Student: A tyrosine, next to a tryptophan on a beta strand, marks the site on our target, a HicB family antitoxin from a type II toxin-antitoxin system of Lysobacter.

The target sequence is: MSAGYFAFVRRDESRRYVATLPDFPGSRVEAERLSDLAEAVRVLMREHAAEGGWPASTRLEKLPRQLEDHDGYWLMVEVGPPV

The starting minibinder is: SPREEAERRLVRETRRLIRELAREKGVDLRGIEIQSVRVNDGYLELVGRRRGDESPAGKAELYAAAPEALDERAREALVEEFLERLQ

In silico complex, binder last:
Amino acid sequence: MSAGYFAFVRRDESRRYVATLPDFPGSRVEAERLSDLAEAVRVLMREHAAEGGWPASTRLEKLPRQLEDHDGYWLMVEVGPPV
Amino acid sequence: SPREEAERRLVRETRRLIRELAREKGVDLRGIEIQSVRVNDGYLELVGRRRGDESPAGKAELYAAAPEALDERAREALVEEFLERLQ
């Protein structure tokens, strides 16, 4: 069974891509290339779920909306069960 | 309304940017099913899939704050991510 979660993606001061996930509190994933970012997010999600299961996912309309969010975007990251 | 017009322009410009960046990057759009390019509840929504790929890795679903908030660089990054995931 797959699970889908939103990651907020932006660039930091070092021009690296950074993703944070509201459903995984305290999460932060960084990558120098955009192509590497989604896989790093999947690794984080799988590690978290192995410890405590899959959290409830936040729907798009419930995501936090900040004026500062205009320099980034939400990415839906689906992760299948490891099997 | 001026908001609705801005949203329609954003959608048209985004579809154009998809074609332009795909051409520049050598991405074959014939292998991509674009399922949604629209403004919904204040987000620019991009949804698509590699044709014939039912896996989660074959789908791209992205949302950016639209039109008052979205600058040109963020829009380009969004479309680049969209295409990268679908090629």

How do they meet?

Tutor: The structures and binding effects are all computed, not measured, and may be mistaken. The binder's third strand pairs with that target strand, through backbone hydrogen bonds from binder Glu61 and Tyr63 to target Met76 and Trp74. Your tyrosine, target Tyr73, touches binder Leu62, Leu78 and Glu81. Each mutant is built on the best design so far, the incumbent, and compared with it.

Student: What happens when the binder has asparagine in place of Gly42, leucine in place of Ala77 and tryptophan in place of Glu81?

Tutor: Predicted affinity falls. Originally, loop residue Gly42 grazes target Arg65. In the third helix, Ala77 grazes target Tyr73, while Glu81 rests against target Leu34 and Tyr73. The mutant cannot be placed reliably, and no single mutation can be blamed.

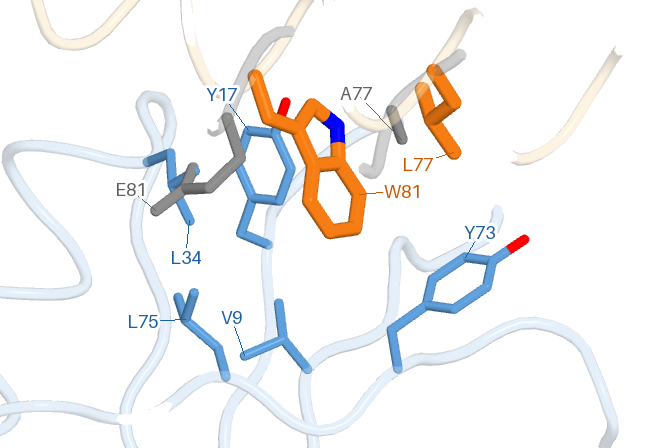
Tryptophan in place of Glu81 and leucine in place of Ala77, with old side chains gray, new ones orange and target residues, including Leu34 and Tyr73, blue. Throughout, dashed lines are the polar contacts of just the one model drawn; the discussion ignores those that don't recur across predictions.

Student: What about valine in place of Tyr63, glutamine in place of Ala69 and leucine in place of Ala77?

Tutor: This mutant is predicted to bind far worse. Tyr63 lies against target Phe6 and Leu60, whereas the two helical alanines only brush target His70 and Tyr73. Losing the ring is the likeliest cause, but the mutations come together and the new pose is uncertain.

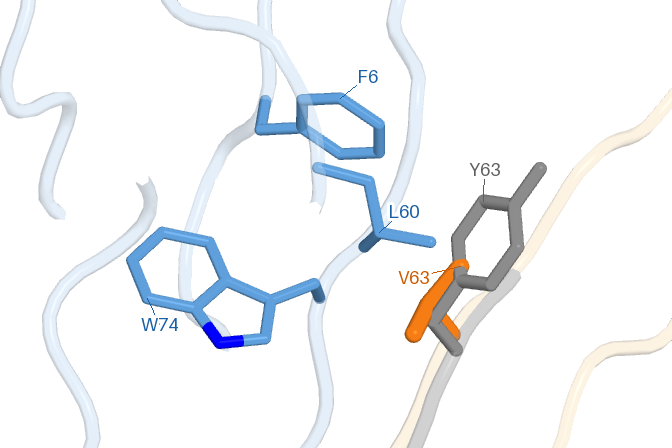
Valine in place of Tyr63, laid onto the incumbent's pose beside target Phe6, Leu60 and Trp74.

Student: And methionine in place of Tyr63, alone?

Tutor: That is predicted to be very harmful. No dependable pose emerges. Methionine is hydrophobic and could offer the same backbone hydrogen bond, so target Phe6 and Leu60 probably need the broad, rigid ring.

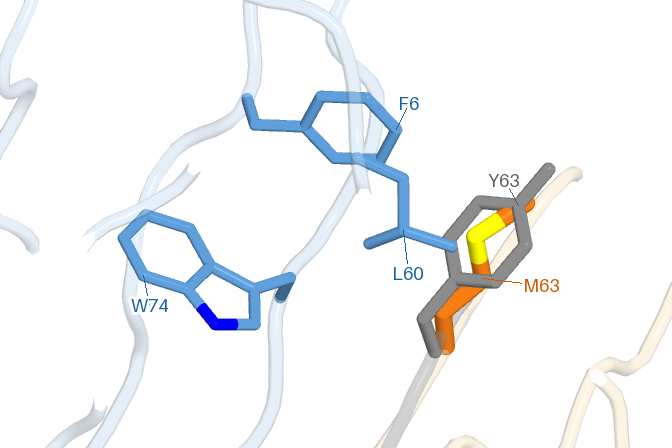
Methionine in place of Tyr63, with target Phe6, Leu60 and Trp74.

Student: How about methionine in place of Ala64, phenylalanine in place of Ala65 and glutamate in place of Ala77?

Tutor: Predicted affinity rises sharply, and all three pass into the new incumbent. On the third strand, Met64 settles against target Tyr73, which alanine hardly reaches. Phe65 meets target Arg65 and Leu67, where alanine has no steady partner. Glu77 makes no lasting contact, and binder Asp41 now touches target Glu61. The larger strand side chains plausibly bury more surface, though this mutant cannot apportion the credit.

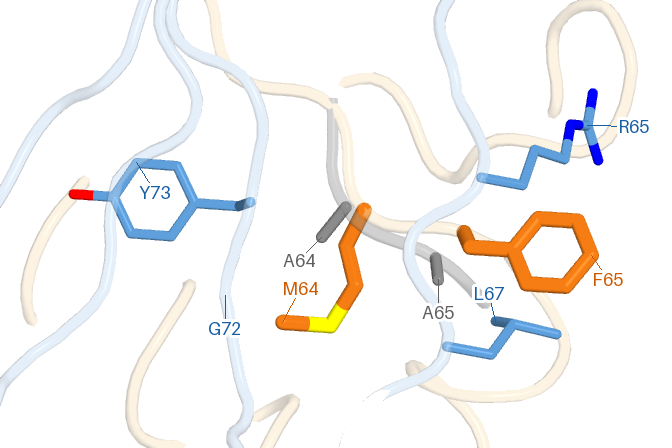
Phenylalanine in place of Ala65 and methionine in place of Ala64, near target Arg65, Leu67 and Tyr73.

Student: What does glutamine in place of Phe65 do?

Tutor: It is predicted to diminish binding greatly. The phenyl ring lies against target Arg65 and Leu67, and a flexible polar amide may be a poor substitute there. With no trustworthy pose for the mutant, that remains an inference.

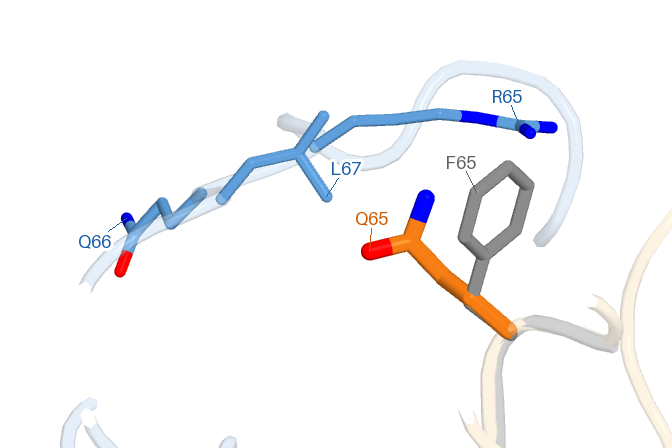
Glutamine in place of Phe65, overlaid on the incumbent's pose by target Arg65, Gln66 and Leu67.

Student: And lysine in place of Tyr63?

Tutor: The mutant is predicted to bind much more weakly. Its placement is unresolved, but lysine would trade the ring for a charge beside nonpolar target Phe6 and Leu60, where shedding water is probably costly.

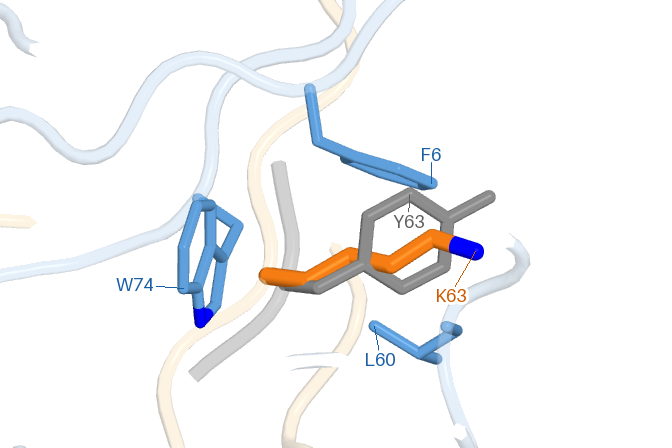
Lysine in place of Tyr63, near target Phe6, Leu60 and Trp74.

Student: What about tryptophan in place of Glu81, by itself?

Tutor: Predicted affinity falls steeply. Glutamate touches target Tyr17, Leu34 and Tyr73 and hydrogen bonds to Tyr73. Tryptophan keeps those neighbours and adds target Val9 and Leu75, but loses the bond. Binder Arg85 also comes away from target Leu34 and Leu75 and sits near the like charge of target Arg42. The added bulk seems to disrupt more than it supplies.

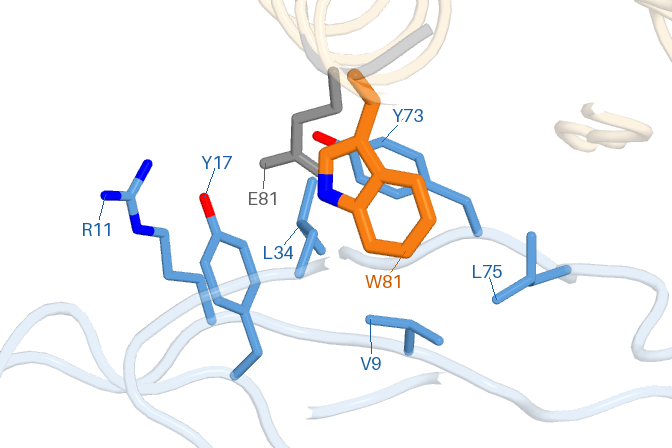
Tryptophan in place of Glu81, among target Val9, Tyr17, Leu34, Tyr73 and Leu75.

Student: How does serine in place of Phe65 fare?

Tutor: It is predicted to be very harmful. There is no reliable pose to inspect, but small, polar serine presumably cannot cover target Arg65 and Leu67 as the ring does.

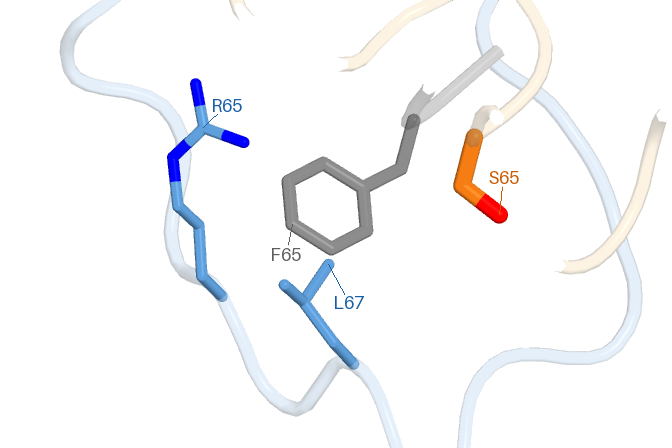
Serine in place of Phe65, with target Arg65 and Leu67.

Student: Suppose we have methionine in place of Lys59, arginine in place of Glu61 and phenylalanine in place of Leu62?

Tutor: Together they are predicted to be harmless but no help, so the incumbent stays. Along the third strand, Met59 loses a faint contact with target Glu78. Arg61 keeps the backbone bond to target Met76 and turns a like-charge pairing with Glu78 into a salt bridge. Phe62 adds target Leu34 to its contacts with Tyr73 and Leu75. Binder Glu81 gains polar contacts, but the third helix loses packing against target Leu34 and Leu75, so gains and losses may cancel.

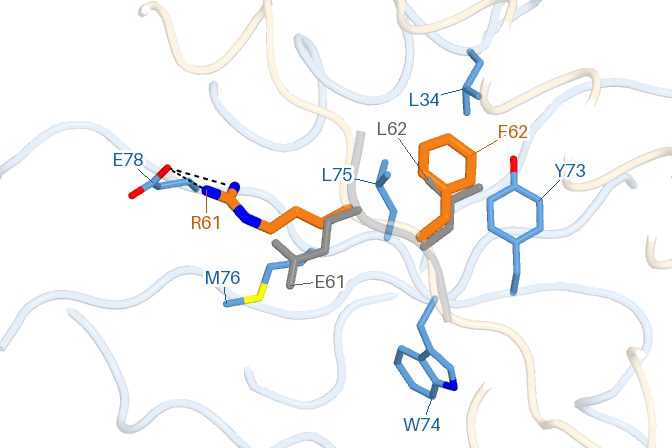
Arginine in place of Glu61 and phenylalanine in place of Leu62, near target Leu34, Tyr73, Leu75, Met76 and Glu78.

Student: And aspartate in place of Tyr63?

Tutor: This one is predicted to bind far worse. It has no credible pose, and a short, charged side chain seems ill suited to target Phe6 and Leu60. Both charges and a flexible hydrophobic chain fare badly here, which points to the tyrosine's shape.

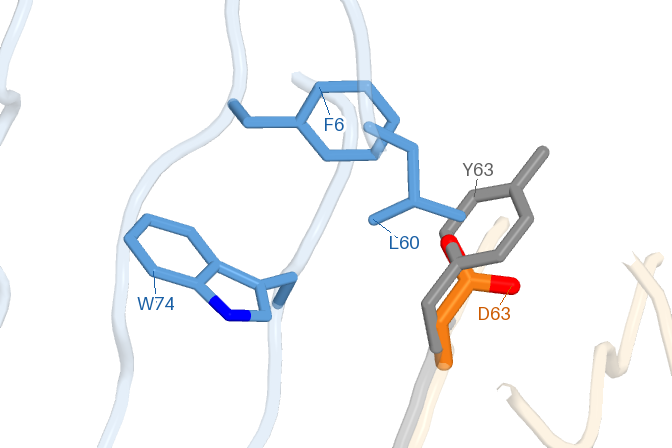
Aspartate in place of Tyr63, beside target Phe6, Leu60 and Trp74.

Student: What comes of methionine in place of Tyr43?

Tutor: The mutation is predicted to diminish binding. From the second strand, Tyr43 spans target Leu60, Arg65 and Trp74, while methionine keeps only Leu60. Binder Asp41 gains a salt bridge to target Arg65, apparently too little to offset the lost coverage.

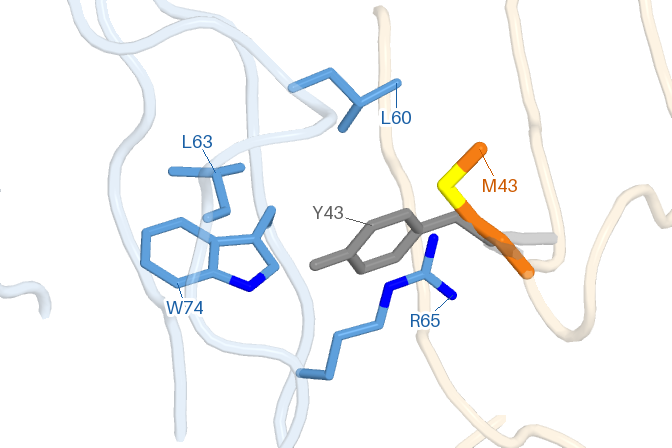
Methionine in place of Tyr43, with target Leu60, Leu63, Arg65 and Trp74.

Student: And methionine in place of Arg85?

Tutor: That is predicted to boost binding, and the mutant becomes the incumbent. This third-helix position rests on target Leu34 and Leu75 either way. Methionine gives up a hydrogen bond to target Tyr73, but an uncharged chain probably suits the two leucines better. Binder Asp41 also gains a salt bridge to target Arg65, and binder Glu81 a hydrogen bond to target Tyr17.

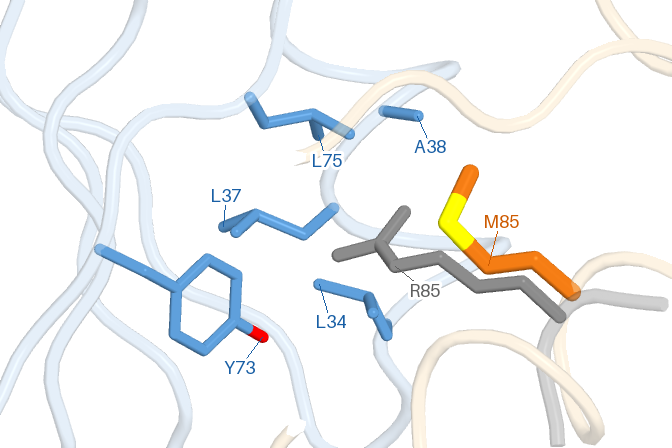
Methionine in place of Arg85, near target Leu34, Tyr73 and Leu75.

Student: What about tryptophan in place of Tyr43, glutamine in place of Phe65 and valine in place of Met85?

Tutor: The combination is predicted to bind more weakly. Trp43 keeps tyrosine's partners, while the shorter Val85 holds target Leu34 but loses Leu75. Phe65 only skims target Arg65 in this incumbent, and Gln65 lies against that residue and hydrogen bonds to its backbone. Glutamine can therefore be accommodated in this setting, and the loss cannot be pinned on one mutation.

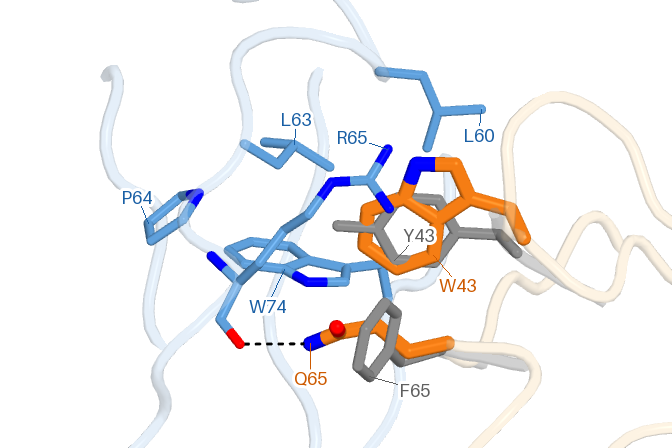
Tryptophan in place of Tyr43 and glutamine in place of Phe65, by target Leu60, Arg65 and Trp74.

Student: How about glutamate in place of Pro56?

Tutor: Predicted affinity is about unchanged, and proline stays. Both versions of this loop residue touch target Arg42 and Glu78, with a backbone hydrogen bond to Arg42. Glutamate adds salt bridges to target Arg42 and Arg46, contact with Val79 and a bond to the Gly80 backbone. The contacts do not explain why nothing is gained.

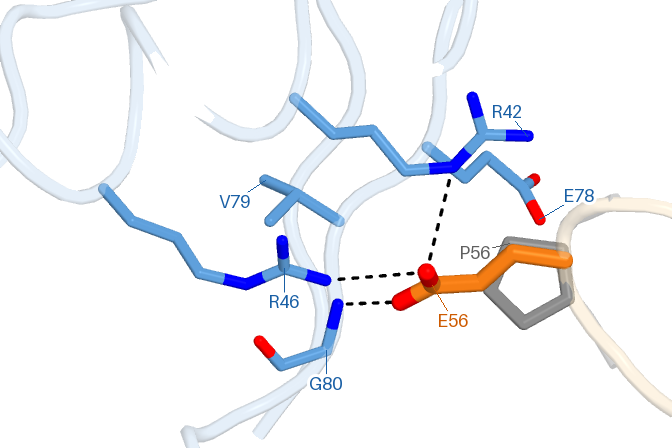
Glutamate in place of Pro56, with target Arg42, Arg46, Glu78, Val79 and Gly80.

Student: What does tyrosine in place of Glu81 do?

Tutor: It is predicted to be harmful. Glutamate hydrogen bonds to target Tyr17 and Tyr73. The new ring touches target Leu34 and Tyr73 but makes neither bond, and binder Leu62 loses contact with Tyr73. As with tryptophan, aromatic bulk appears a poor exchange for a carboxylate that accepts hydrogen bonds.

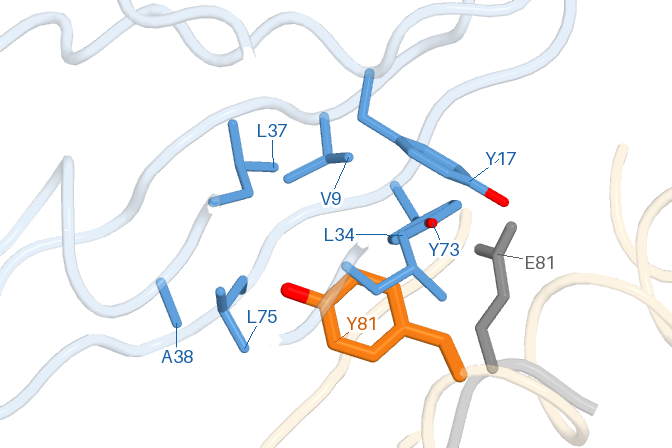
Tyrosine in place of Glu81, among target Tyr17, Leu34, Tyr73 and Leu75.

Student: And phenylalanine in place of the binder's Glu61?

Tutor: That is predicted to be essentially neutral, so it is not kept. The backbone bond and packing with target Met76 persist, and the ring leans on target Glu78 without the like charge. This position probably contributes mainly through its backbone.

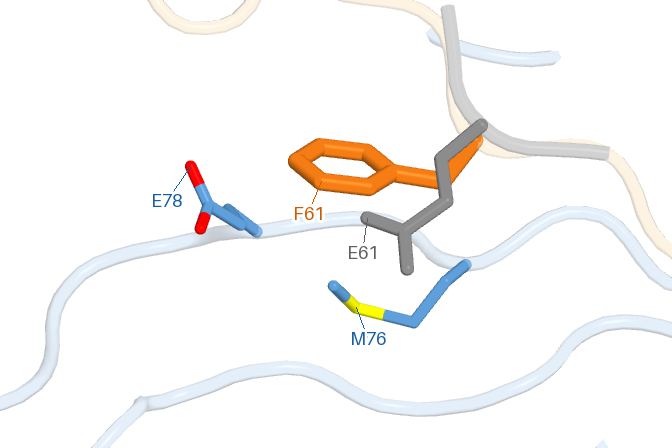
Phenylalanine in place of Glu61, beside target Met76 and Glu78.

Student: Which design is best overall?

Tutor: The one with methionine in place of Ala64, phenylalanine in place of Ala65, glutamate in place of Ala77 and methionine in place of Arg85. It is predicted to bind far more tightly than the start, and its interface is modelled with confidence.

Its sequence is: SPREEAERRLVRETRRLIRELAREKGVDLRGIEIQSVRVNDGYLELVGRRRGDESPAGKAELYMFAPEALDERAREELVEEFLEMLQ

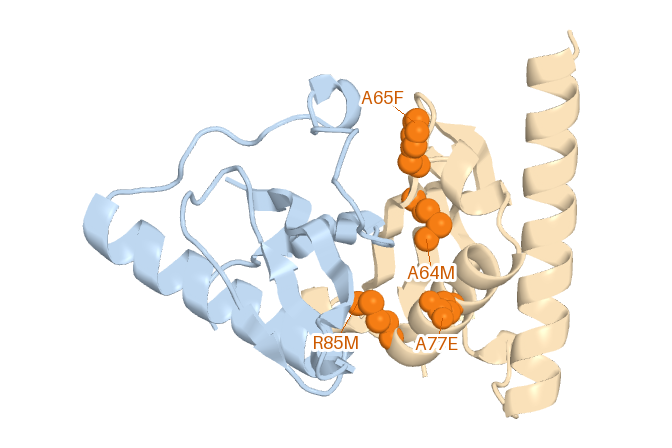
The whole final complex, with the target pale blue, the binder pale orange and side chains that differ from the start as orange spheres.

Student: So what does this target want from a binder?

Tutor: The predictions favor a strand that pairs with target Trp74 and Met76 and presents Tyr63 to target Phe6 and Leu60. Nearby, they favor an aromatic ring at binder position 43, across target Leu60, Arg65 and Trp74. They also prefer phenylalanine at binder position 65, although its light contact in the final model does not fully explain why. Around target Tyr73, the best design sets hydrophobic Leu62, Met64 and Leu78, with Glu81 hydrogen bonding to target Tyr17 and Tyr73 and Met85 reaching target Leu34 and Leu75.

They argue against aliphatic or charged replacements for Tyr63, a lone polar substitution for Phe65, and large rings at position 81. Binder positions 56 and 61 look more tolerant, but mutants that add salt bridges there bring no predicted gain in affinity.